# Designing a minibinder against a Gemmataceae cupin

The target is a cupin type-2 domain-containing protein from Gemmataceae, possibly just one domain of it, and the binder is an 80-residue miniprotein.

Target sequence: MSATTATDMPRIGEPDEILQGANYSAVQLGASGDWNRYAVRHPSLPTTIHGKVFLKGLLGLTGTEISCGVLPNRGAMPFLHAHRENEEVYVFVSGRGQMLVDGEVFDVSEGSVVRVAPAGVRSWRSTSDEPLVYLVIQAKEGSLRQWTLTDGVGVAGAPVWPEN

Starting binder sequence: SMIVFVYDEDGELLLEADEDDVELYGDLEDPEFMQKVVKAVIKGSEHVFDYEEGKDVFLNPESPEQFLEFFLAYISLIFN

The two are predicted to dock like this:
Amino acid sequence: MSATTATDMPRIGEPDEILQGANYSAVQLGASGDWNRYAVRHPSLPTTIHGKVFLKGLLGLTGTEISCGVLPNRGAMPFLHAHRENEEVYVFVSGRGQMLVDGEVFDVSEGSVVRVAPAGVRSWRSTSDEPLVYLVIQAKEGSLRQWTLTDGVGVAGAPVWPEN
Amino acid sequence: SMIVFVYDEDGELLLEADEDDVELYGDLEDPEFMQKVVKAVIKGSEHVFDYEEGKDVFLNPESPEQFLEFFLAYISLIFN
């Protein structure tokens, strides 16, 4: 039996707002201090993982997956892991903790941004009495082809905003 | 496309797993080997929120094969 991917798993917790247009989607997840209200559950197991929400499904992403994560105070990721193709960027939003990559340990906290190449064997933990809150952005290593100077396109006209 | 690594308390590699398959560095039919695997999985999971429900799944499987199926589903929840 093949396991369901995390983006296909039942989500617990609802965004405060979801907006959709022809060329955009937006969600309001609420303040990051309240992200532990989200959870994922495997349909075949009685296990629920709190403090996790995936954005690919909510936003219809096609080039990346983004997850929002919360480790409880002094909590840790349970195992070491690596990826076959994707690089990951960890953006730490609040709390204090550590990352472990290929046996090397360094501190992380609010404002820390860490890239781990696919082969990097990693884990992370909260080292304080407060939760460690973060985003994980994954994308296929080497897939970024263009950057802003050659991909951006100007459009005629000025922005029109509603009156305050 | 993740690969999870599980080590015993002496730092020896016990298994590698992805969402579909596991590669064991020991004999599935060897009770001492599987006891090491169970111990490492329980210890590795002790800080995961909601672990108490998952703990019962890992402690009382009907077979080593069932244990590994639960483990693969479990890592799918936490690493994707």
């Amino acid at each position: 039996m093949s396991a369901t991917t995390a983006t296909d798993m039942p989500r617990i917790g609802e965004p405060d707002e979801i907006l959709q247009g022809a060329n955009y989607s937006a969600v309001q997840l609420g303040a990051s201090g309240d992200w532990n209200r989200y959870a994922v559950r495997h349909p075949s197991l009685p296990t629920t993982i709190h403090g996790k929400v995936f954005l690919k499904g909510l936003l219809g992403l096609t080039g990346t997956e983004i997850s929002c994560g919360v480790l409880p105070n002094r909590g840790a990721m349970p195992f070491l892991h690596a990826h076959r193709e994707n690089e990951e960027v960890y953006v730490f939003v609040s709390g204090r903790g550590q990352m472990l990559v290929d046996g090397e340990v360094f501190d992380v906290s609010e404002g820390s941004v860490v890239r781990v190449a696919p082969a990097g064997v990693r884990s992370w933990r909260s080292t304080s009495d407060e939760p460690l809150v973060y985003l994980v952005i994954q994308a296929k290593e080497g897939s970024l082809r263009q950057w802003t100077l050659t991909d951006g396109v100007g459009v005629a006209g000025a922005p029109v905003w509603p009156e305050n | 496309s993740m690969i999870v690594f599980v080590y015993d308390e002496d730092g020896e590699l016990l298994l590698e797993a992805d969402e579909d398959d596991v590669e064991l560095y020991g004999d599935l039919e060897d009770p001492e080997f599987m006891q090491k695997v169970v111990k490492a999985v329980i210890k590795g999971s002790e800080h995961v929120f909601d672990y108490e429900e998952g703990k019962d799944v890992f402690l009382n499987p009907e077979s080593p094969e069932q244990f590994l199926e639960f483990f693969l589903a479990y890592i799918s929840l936490i690493f994707n």

The site is built mostly from target loops. The binder's first strand makes backbone hydrogen bonds with target Leu80, Ala82 and Arg84. Its third helix lies against the target stretch from Val40 to Ile49, and hydrophobic side chains from both elements gather around target Phe79.

All structures and binding effects here are computed predictions and may be mistaken. Each trial makes one or more replacements in the baseline, the best design so far, and is compared with it.

## Trial 1: G44A

G44A is predicted to be helpful. Gly44, in the binder's first helix, only grazes target Pro78 and Phe79, whereas alanine rests against both. The added methyl group probably fills a small hydrophobic gap, and alanine also suits a helix better than glycine does. Ala44 enters the baseline.

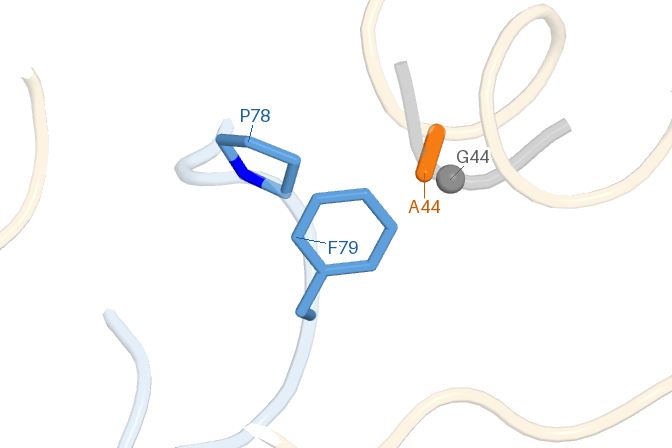
G44A beside target Pro78 and Phe79, with the old side chain in gray, the new one in orange and target residues in blue. These views use one predicted model apiece and draw its polar contacts as dashes; the text counts only contacts that most of the models share.

## Trial 2: H47F

The predicted effect of H47F is negative. His47, in a binder loop, lies against target Gly75. Phenylalanine gives up that contact and only brushes target Pro72 and Ala76, suggesting that the larger, nonpolar ring finds no good seat with the loop in this arrangement. The baseline keeps histidine.

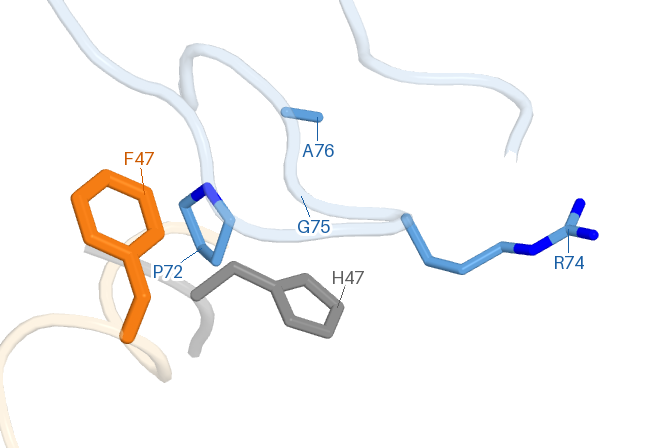
H47F with target Pro72, Arg74, Gly75 and Ala76.

## Trial 3: H47F, F49Q and Y51G

Together, H47F, F49Q and Y51G are predicted to be harmful. Phe47 now meets target Ala76 and forms a backbone hydrogen bond with it. Further along the loop, however, Phe49's contact with target Ile49 gives way to Gln49's faint touch on target His50 and Pro72. Position 51, in the second helix, has no lasting contact either way, though glycine may destabilize that helix. The set is dropped, with no single cause established.

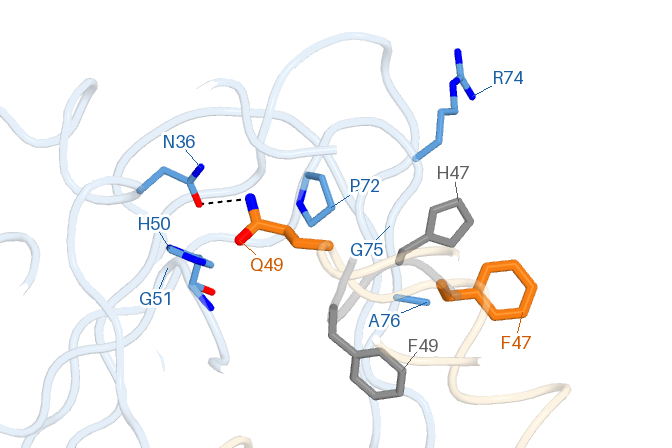
H47F and F49Q near target His50, Pro72, Gly75 and Ala76.

## Trial 4: E69D

E69D has a negative predicted effect. Glu69, in the binder's third helix, reaches target Ser44, while aspartate, with the same charge but one carbon fewer, does not. The shorter reach or aspartate's poorer fit to helices could explain the result. Glu69 stays.

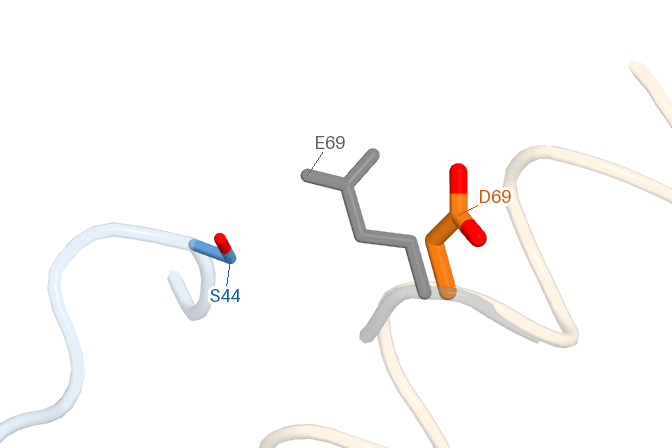
E69D beside target Ser44.

## Trial 5: V6K

V6K is predicted to be very harmful. Val6, on the binder's first strand, sits against target Phe79, and with lysine there the complex can no longer be modelled reliably. A long, charged side chain is probably hard to bury in this hydrophobic cluster. The baseline retains valine.

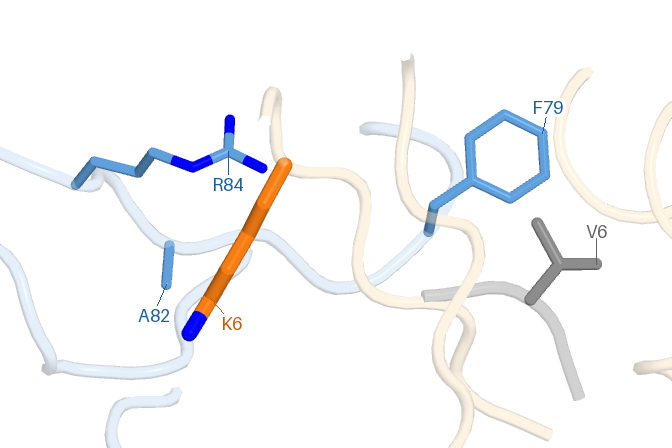
V6K laid onto the earlier design's pose, with target Phe79, Ala82 and Arg84.

## Trial 6: E53R, E69A and L77Y

The combination of E53R, E69A and L77Y has a strongly negative predicted effect. In the second helix, Glu53 hydrogen-bonds to target Thr47, which arginine hardly reaches. In the third, Ala69 loses target Ser44, and Tyr77 keeps leucine's contacts with target Val40 and Ile49 but exchanges Arg41 and His42 for Met9. All these changes loosen the hold on the same target loop, so their shares are unclear. None is kept.

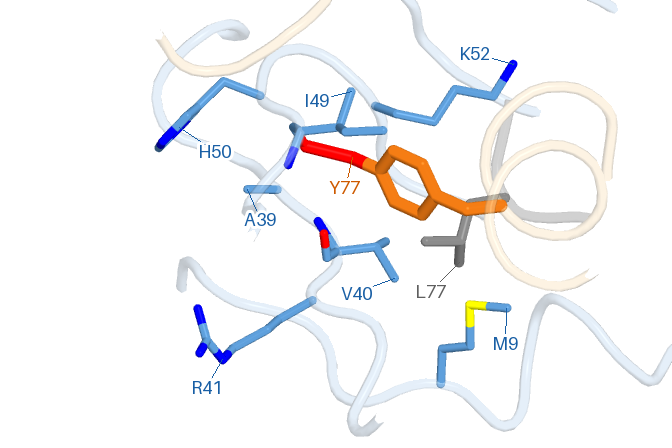
L77Y among target Met9, Val40, Arg41 and Ile49.

## Trial 7: F58H, E69K and F79L

F58H, E69K and F79L are jointly predicted to be very harmful. In the second helix, the more polar His58 loses phenylalanine's contact with target Leu45. Lys69 still reaches target Ser44. Near the binder's C terminus, Phe79 touches target Met77, Phe79 and His81, while leucine retains only His81. Lost aromatic packing is a plausible cause, though the charge reversal may also count. The baseline is unchanged.

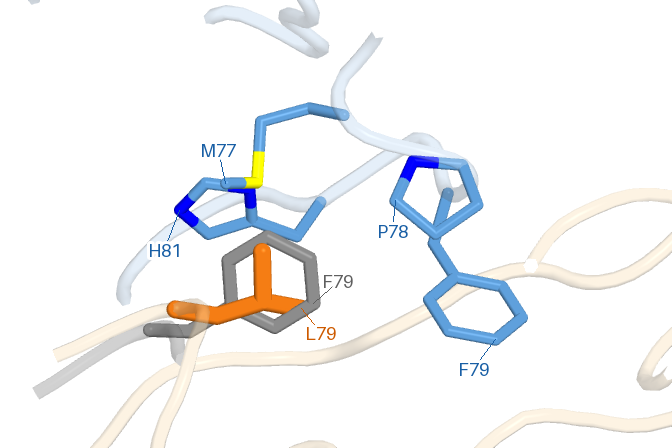
F79L with target Met77, Pro78, Phe79 and His81.

## Trial 8: F49Q, G54L and L59E

For F49Q, G54L and L59E together, the predicted effect is strongly positive. Gln49 leaves target Ile49 and settles against target His50 and Pro72. In the second helix, where Gly54 merely skimmed target Thr47, leucine covers both Thr47 and Ile49. Position 59 makes no persistent target contact before or after. Nearby, binder His47 gains a backbone hydrogen bond to target Ala76.

Leucine may supply the hydrophobic cover that Phe49 gave up, which the Gln49 variant of trial 3 lacked. No replacement is tested alone, however, so the credit belongs to the set. All three join the baseline.

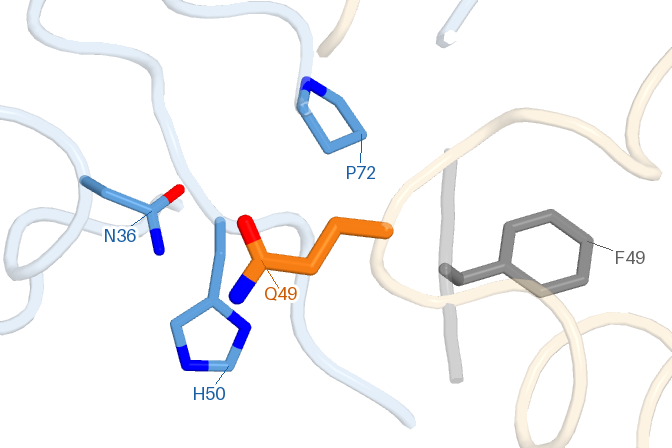
F49Q near target Asn36, His50 and Pro72, with the old binder laid onto the new pose.

## Trial 9: S1W, H47L and Y74V

S1W, H47L and Y74V are predicted to be very harmful as a group. At the N terminus, Trp1 preserves the backbone hydrogen bond to target Arg84 but loses serine's packing against it. Leu47 reproduces histidine's contacts. In the third helix, Tyr74 spans target Ile49 and Phe79, whereas the smaller valine touches Ile49 and Leu45. Withdrawal from target Phe79 is a likely contributor, though unproven. The set is discarded.

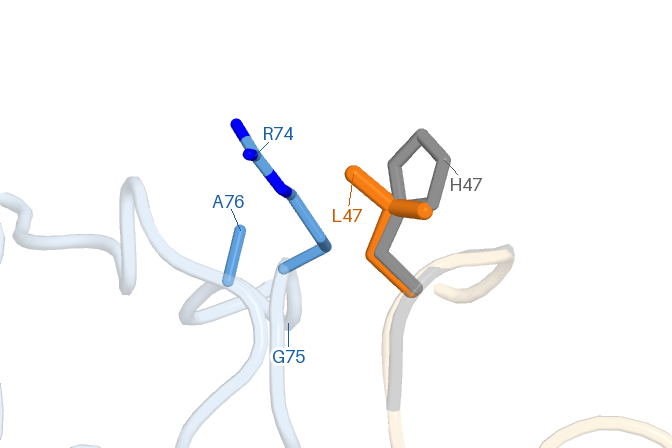
H47L beside target Arg74, Gly75 and Ala76.

## Trial 10: F5L, L54G and F70Y

A large negative effect is predicted for F5L, L54G and F70Y. On the first strand, Leu5 keeps the backbone bond to target Leu80 and the contact with Val121, but lacks phenylalanine's packing against Leu80 and His81. Restoring Gly54 uncovers target Ile49 and nearly releases Thr47. In the third helix, position 70 shifts from target Pro46 to Leu45. Reduced hydrophobic coverage at positions 5 and 54 may account for the result, and the baseline stands.

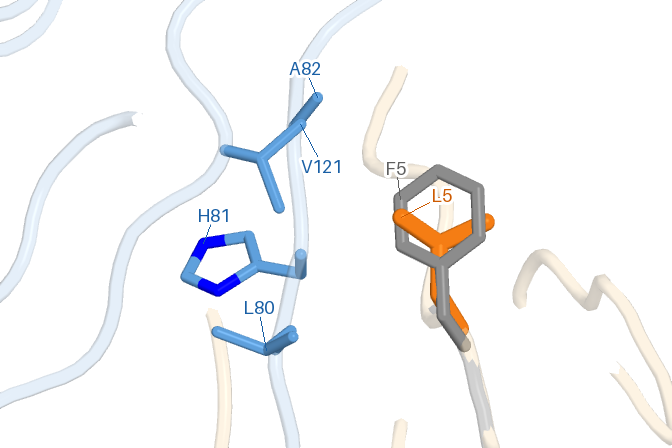
F5L with target Leu80, His81, Ala82 and Val121.

## Trial 11: H47F

On the present baseline, H47F is predicted to be harmless, with no gain. Like histidine, phenylalanine lies against target Gly75 and Ala76 and keeps the backbone bond to Ala76. The contrast with trial 2 suggests that the replacements of trial 8 position this loop so that it depends less on this side chain. His47 remains.

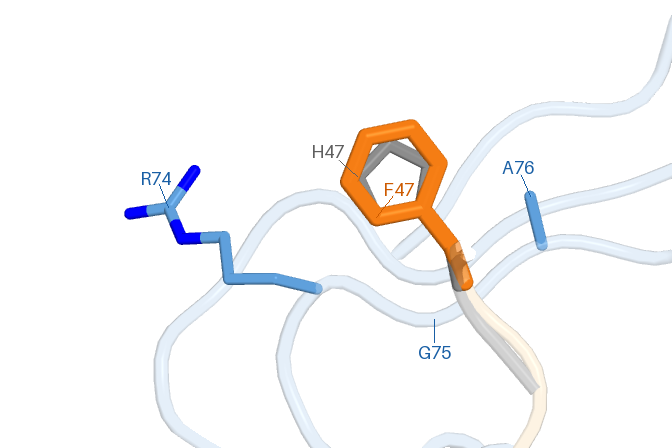
H47F alongside target Arg74, Gly75 and Ala76.

## Trial 12: K36R

The predicted effect of K36R is neutral. Position 36, in the first helix, has no sustained contact with the target as lysine or arginine, and the positive charge is conserved. The baseline keeps lysine.

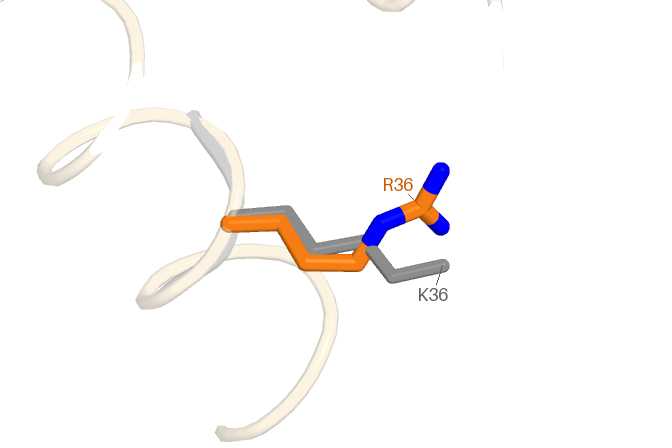
K36R, with no target residue close enough to be drawn.

## Trial 13: E53P

E53P is predicted to be harmless. Glu53 leans on target Thr47, and proline weakens this to a glancing touch. Proline often disrupts helices but is more easily accepted near their start, as here. With no improvement, it is not adopted.

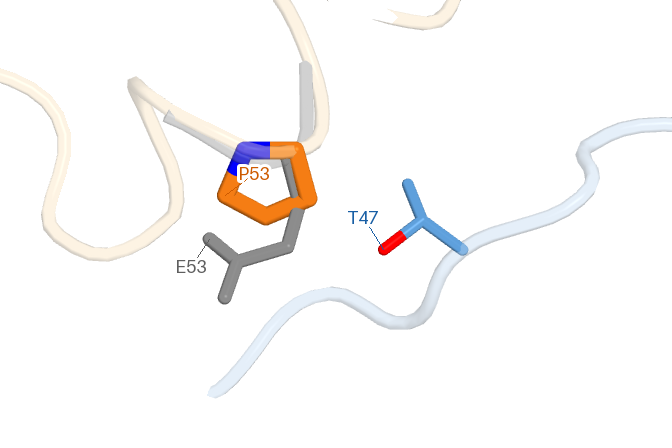
E53P beside target Thr47.

## Trial 14: A44I, V57I and Y74R

Combining A44I, V57I and Y74R is predicted to be very harmful, and no dependable binding arrangement emerges. In the baseline, Ala44 meets target Pro78 and Phe79, Val57 in the second helix meets Pro46 and Thr47, and Tyr74 meets Ile49 and Phe79. The isoleucines add bulk, while arginine brings charge between hydrophobic residues. Either could disturb the fit, and nothing is carried forward.

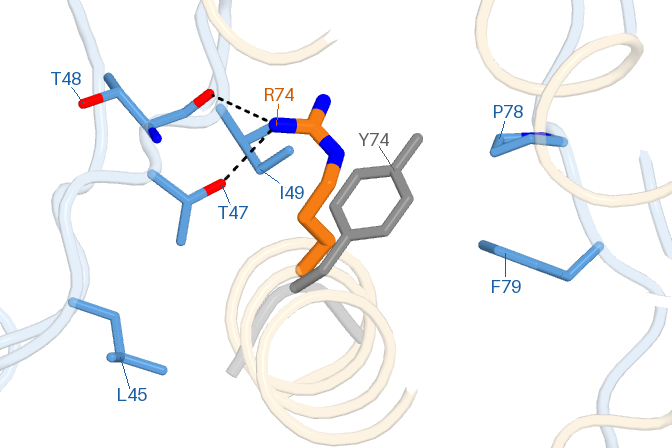
Y74R among target Leu45, Thr47, Ile49, Pro78 and Phe79.

## Trial 15: A44I

Alone, A44I has a strongly negative predicted effect. Isoleucine touches target Pro78 and Phe79 just as alanine does, but binder His47 loses its packing against target Ala76, and binder Asn80 parts from target Gln138. Read with trial 1, this suggests a space that fits a methyl group and is crowded by a branched side chain. Ala44 stays.

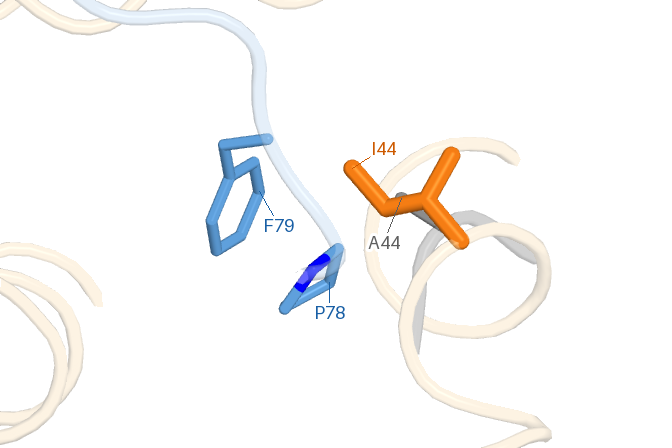
A44I against target Pro78 and Phe79.

## Trial 16: F5E, D18K and H47N

F5E, D18K and H47N together are predicted to be harmful. Glu5 loses the backbone bond to target Leu80 and nearly all of phenylalanine's packing. On the binder's second strand, Asp18 forms a salt bridge with target Arg84, which the like-charged lysine cannot. Asn47 preserves histidine's contacts, so the two strand replacements are the likelier causes. The set is dropped.

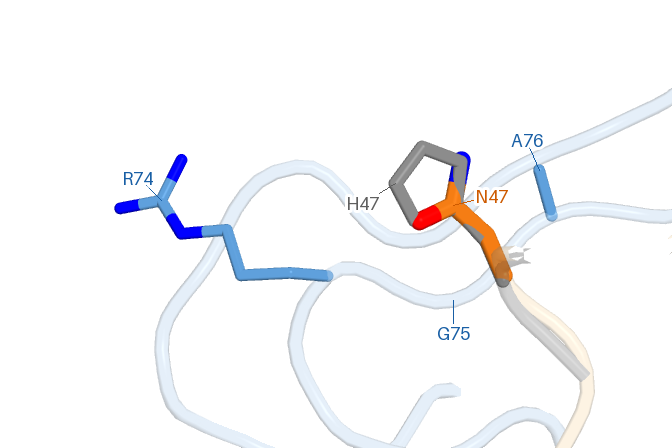
H47N next to target Arg74, Gly75 and Ala76.

## Trial 17: V41L

The predicted effect of V41L is negative. Valine and leucine both touch target Phe79 from the binder's first helix, so the contacts do not explain the difference. Leucine may be too large for this spot. Val41 is retained.

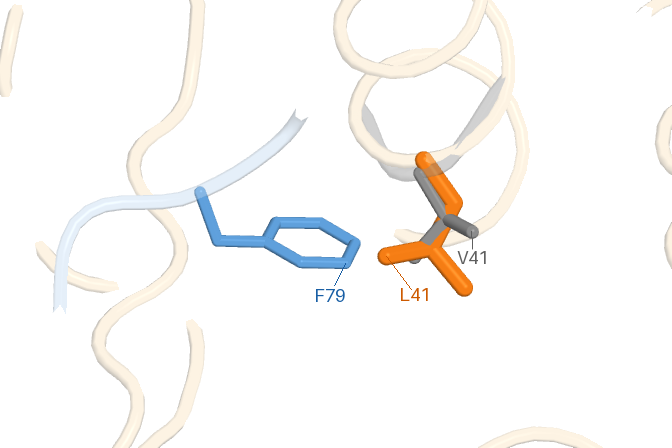
V41L beside target Phe79.

## Trial 18: D18Q

D18Q is predicted to be harmless, but no better than the baseline. The salt bridge with target Arg84 becomes a hydrogen bond, suggesting that a neutral polar partner serves about as well as a charged one. Asp18 stays.

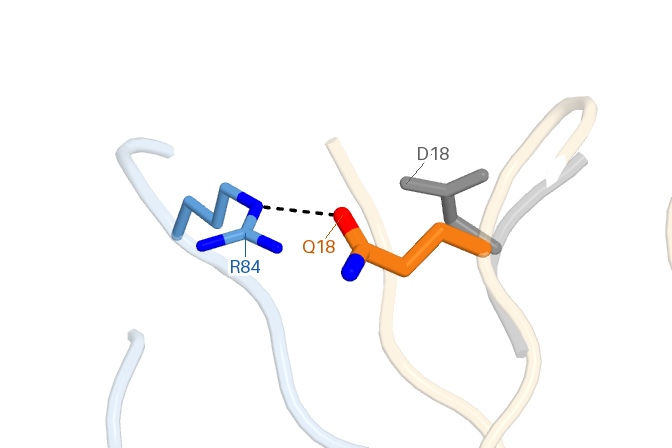
D18Q with target Arg84.

## The resulting design

The best design is that of trial 8, carrying G44A, F49Q, G54L and L59E. It is predicted to be a large improvement on the start, and its interface is modelled with confidence.

Final binder sequence: SMIVFVYDEDGELLLEADEDDVELYGDLEDPEFMQKVVKAVIKASEHVQDYEELKDVFENPESPEQFLEFFLAYISLIFN

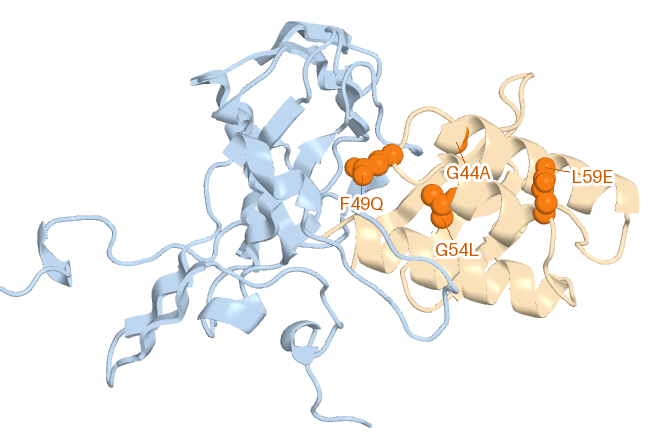
The final complex, with the target in pale blue, the binder in pale orange and side chains that differ from the start as orange spheres.

## What this target wants from a binder

The predictions favor a closely fitted hydrophobic cluster around target Phe79, including binder Val4, Val6, Val41, Ala44, Phe71, Tyr74, Ile75, Ile78 and Phe79. Size matters here: alanine is preferred to glycine or isoleucine at position 44, and valine to leucine at 41. Lysine at position 6 should be avoided. Aromatic rings at binder positions 5, 74 and 79 also look worth keeping, although they were only replaced in combinations.

The modelled interface also rests on backbone pairing between the binder's first strand and target Leu80, Ala82 and Arg84. Across from target Arg84, binder position 18 can be aspartate or glutamine, while a positive charge is probably unwelcome.

Along the target loop from Val40 to His50, the predictions favor hydrophobic cover from binder Leu54, Val57 and Leu77, with polar Gln49 beside target His50. The evidence for Gln49 and Leu54 applies to them together with Glu59. With that set in place, position 47 appears to work largely through its backbone, and positions 36 and 53 tolerate the replacements tried.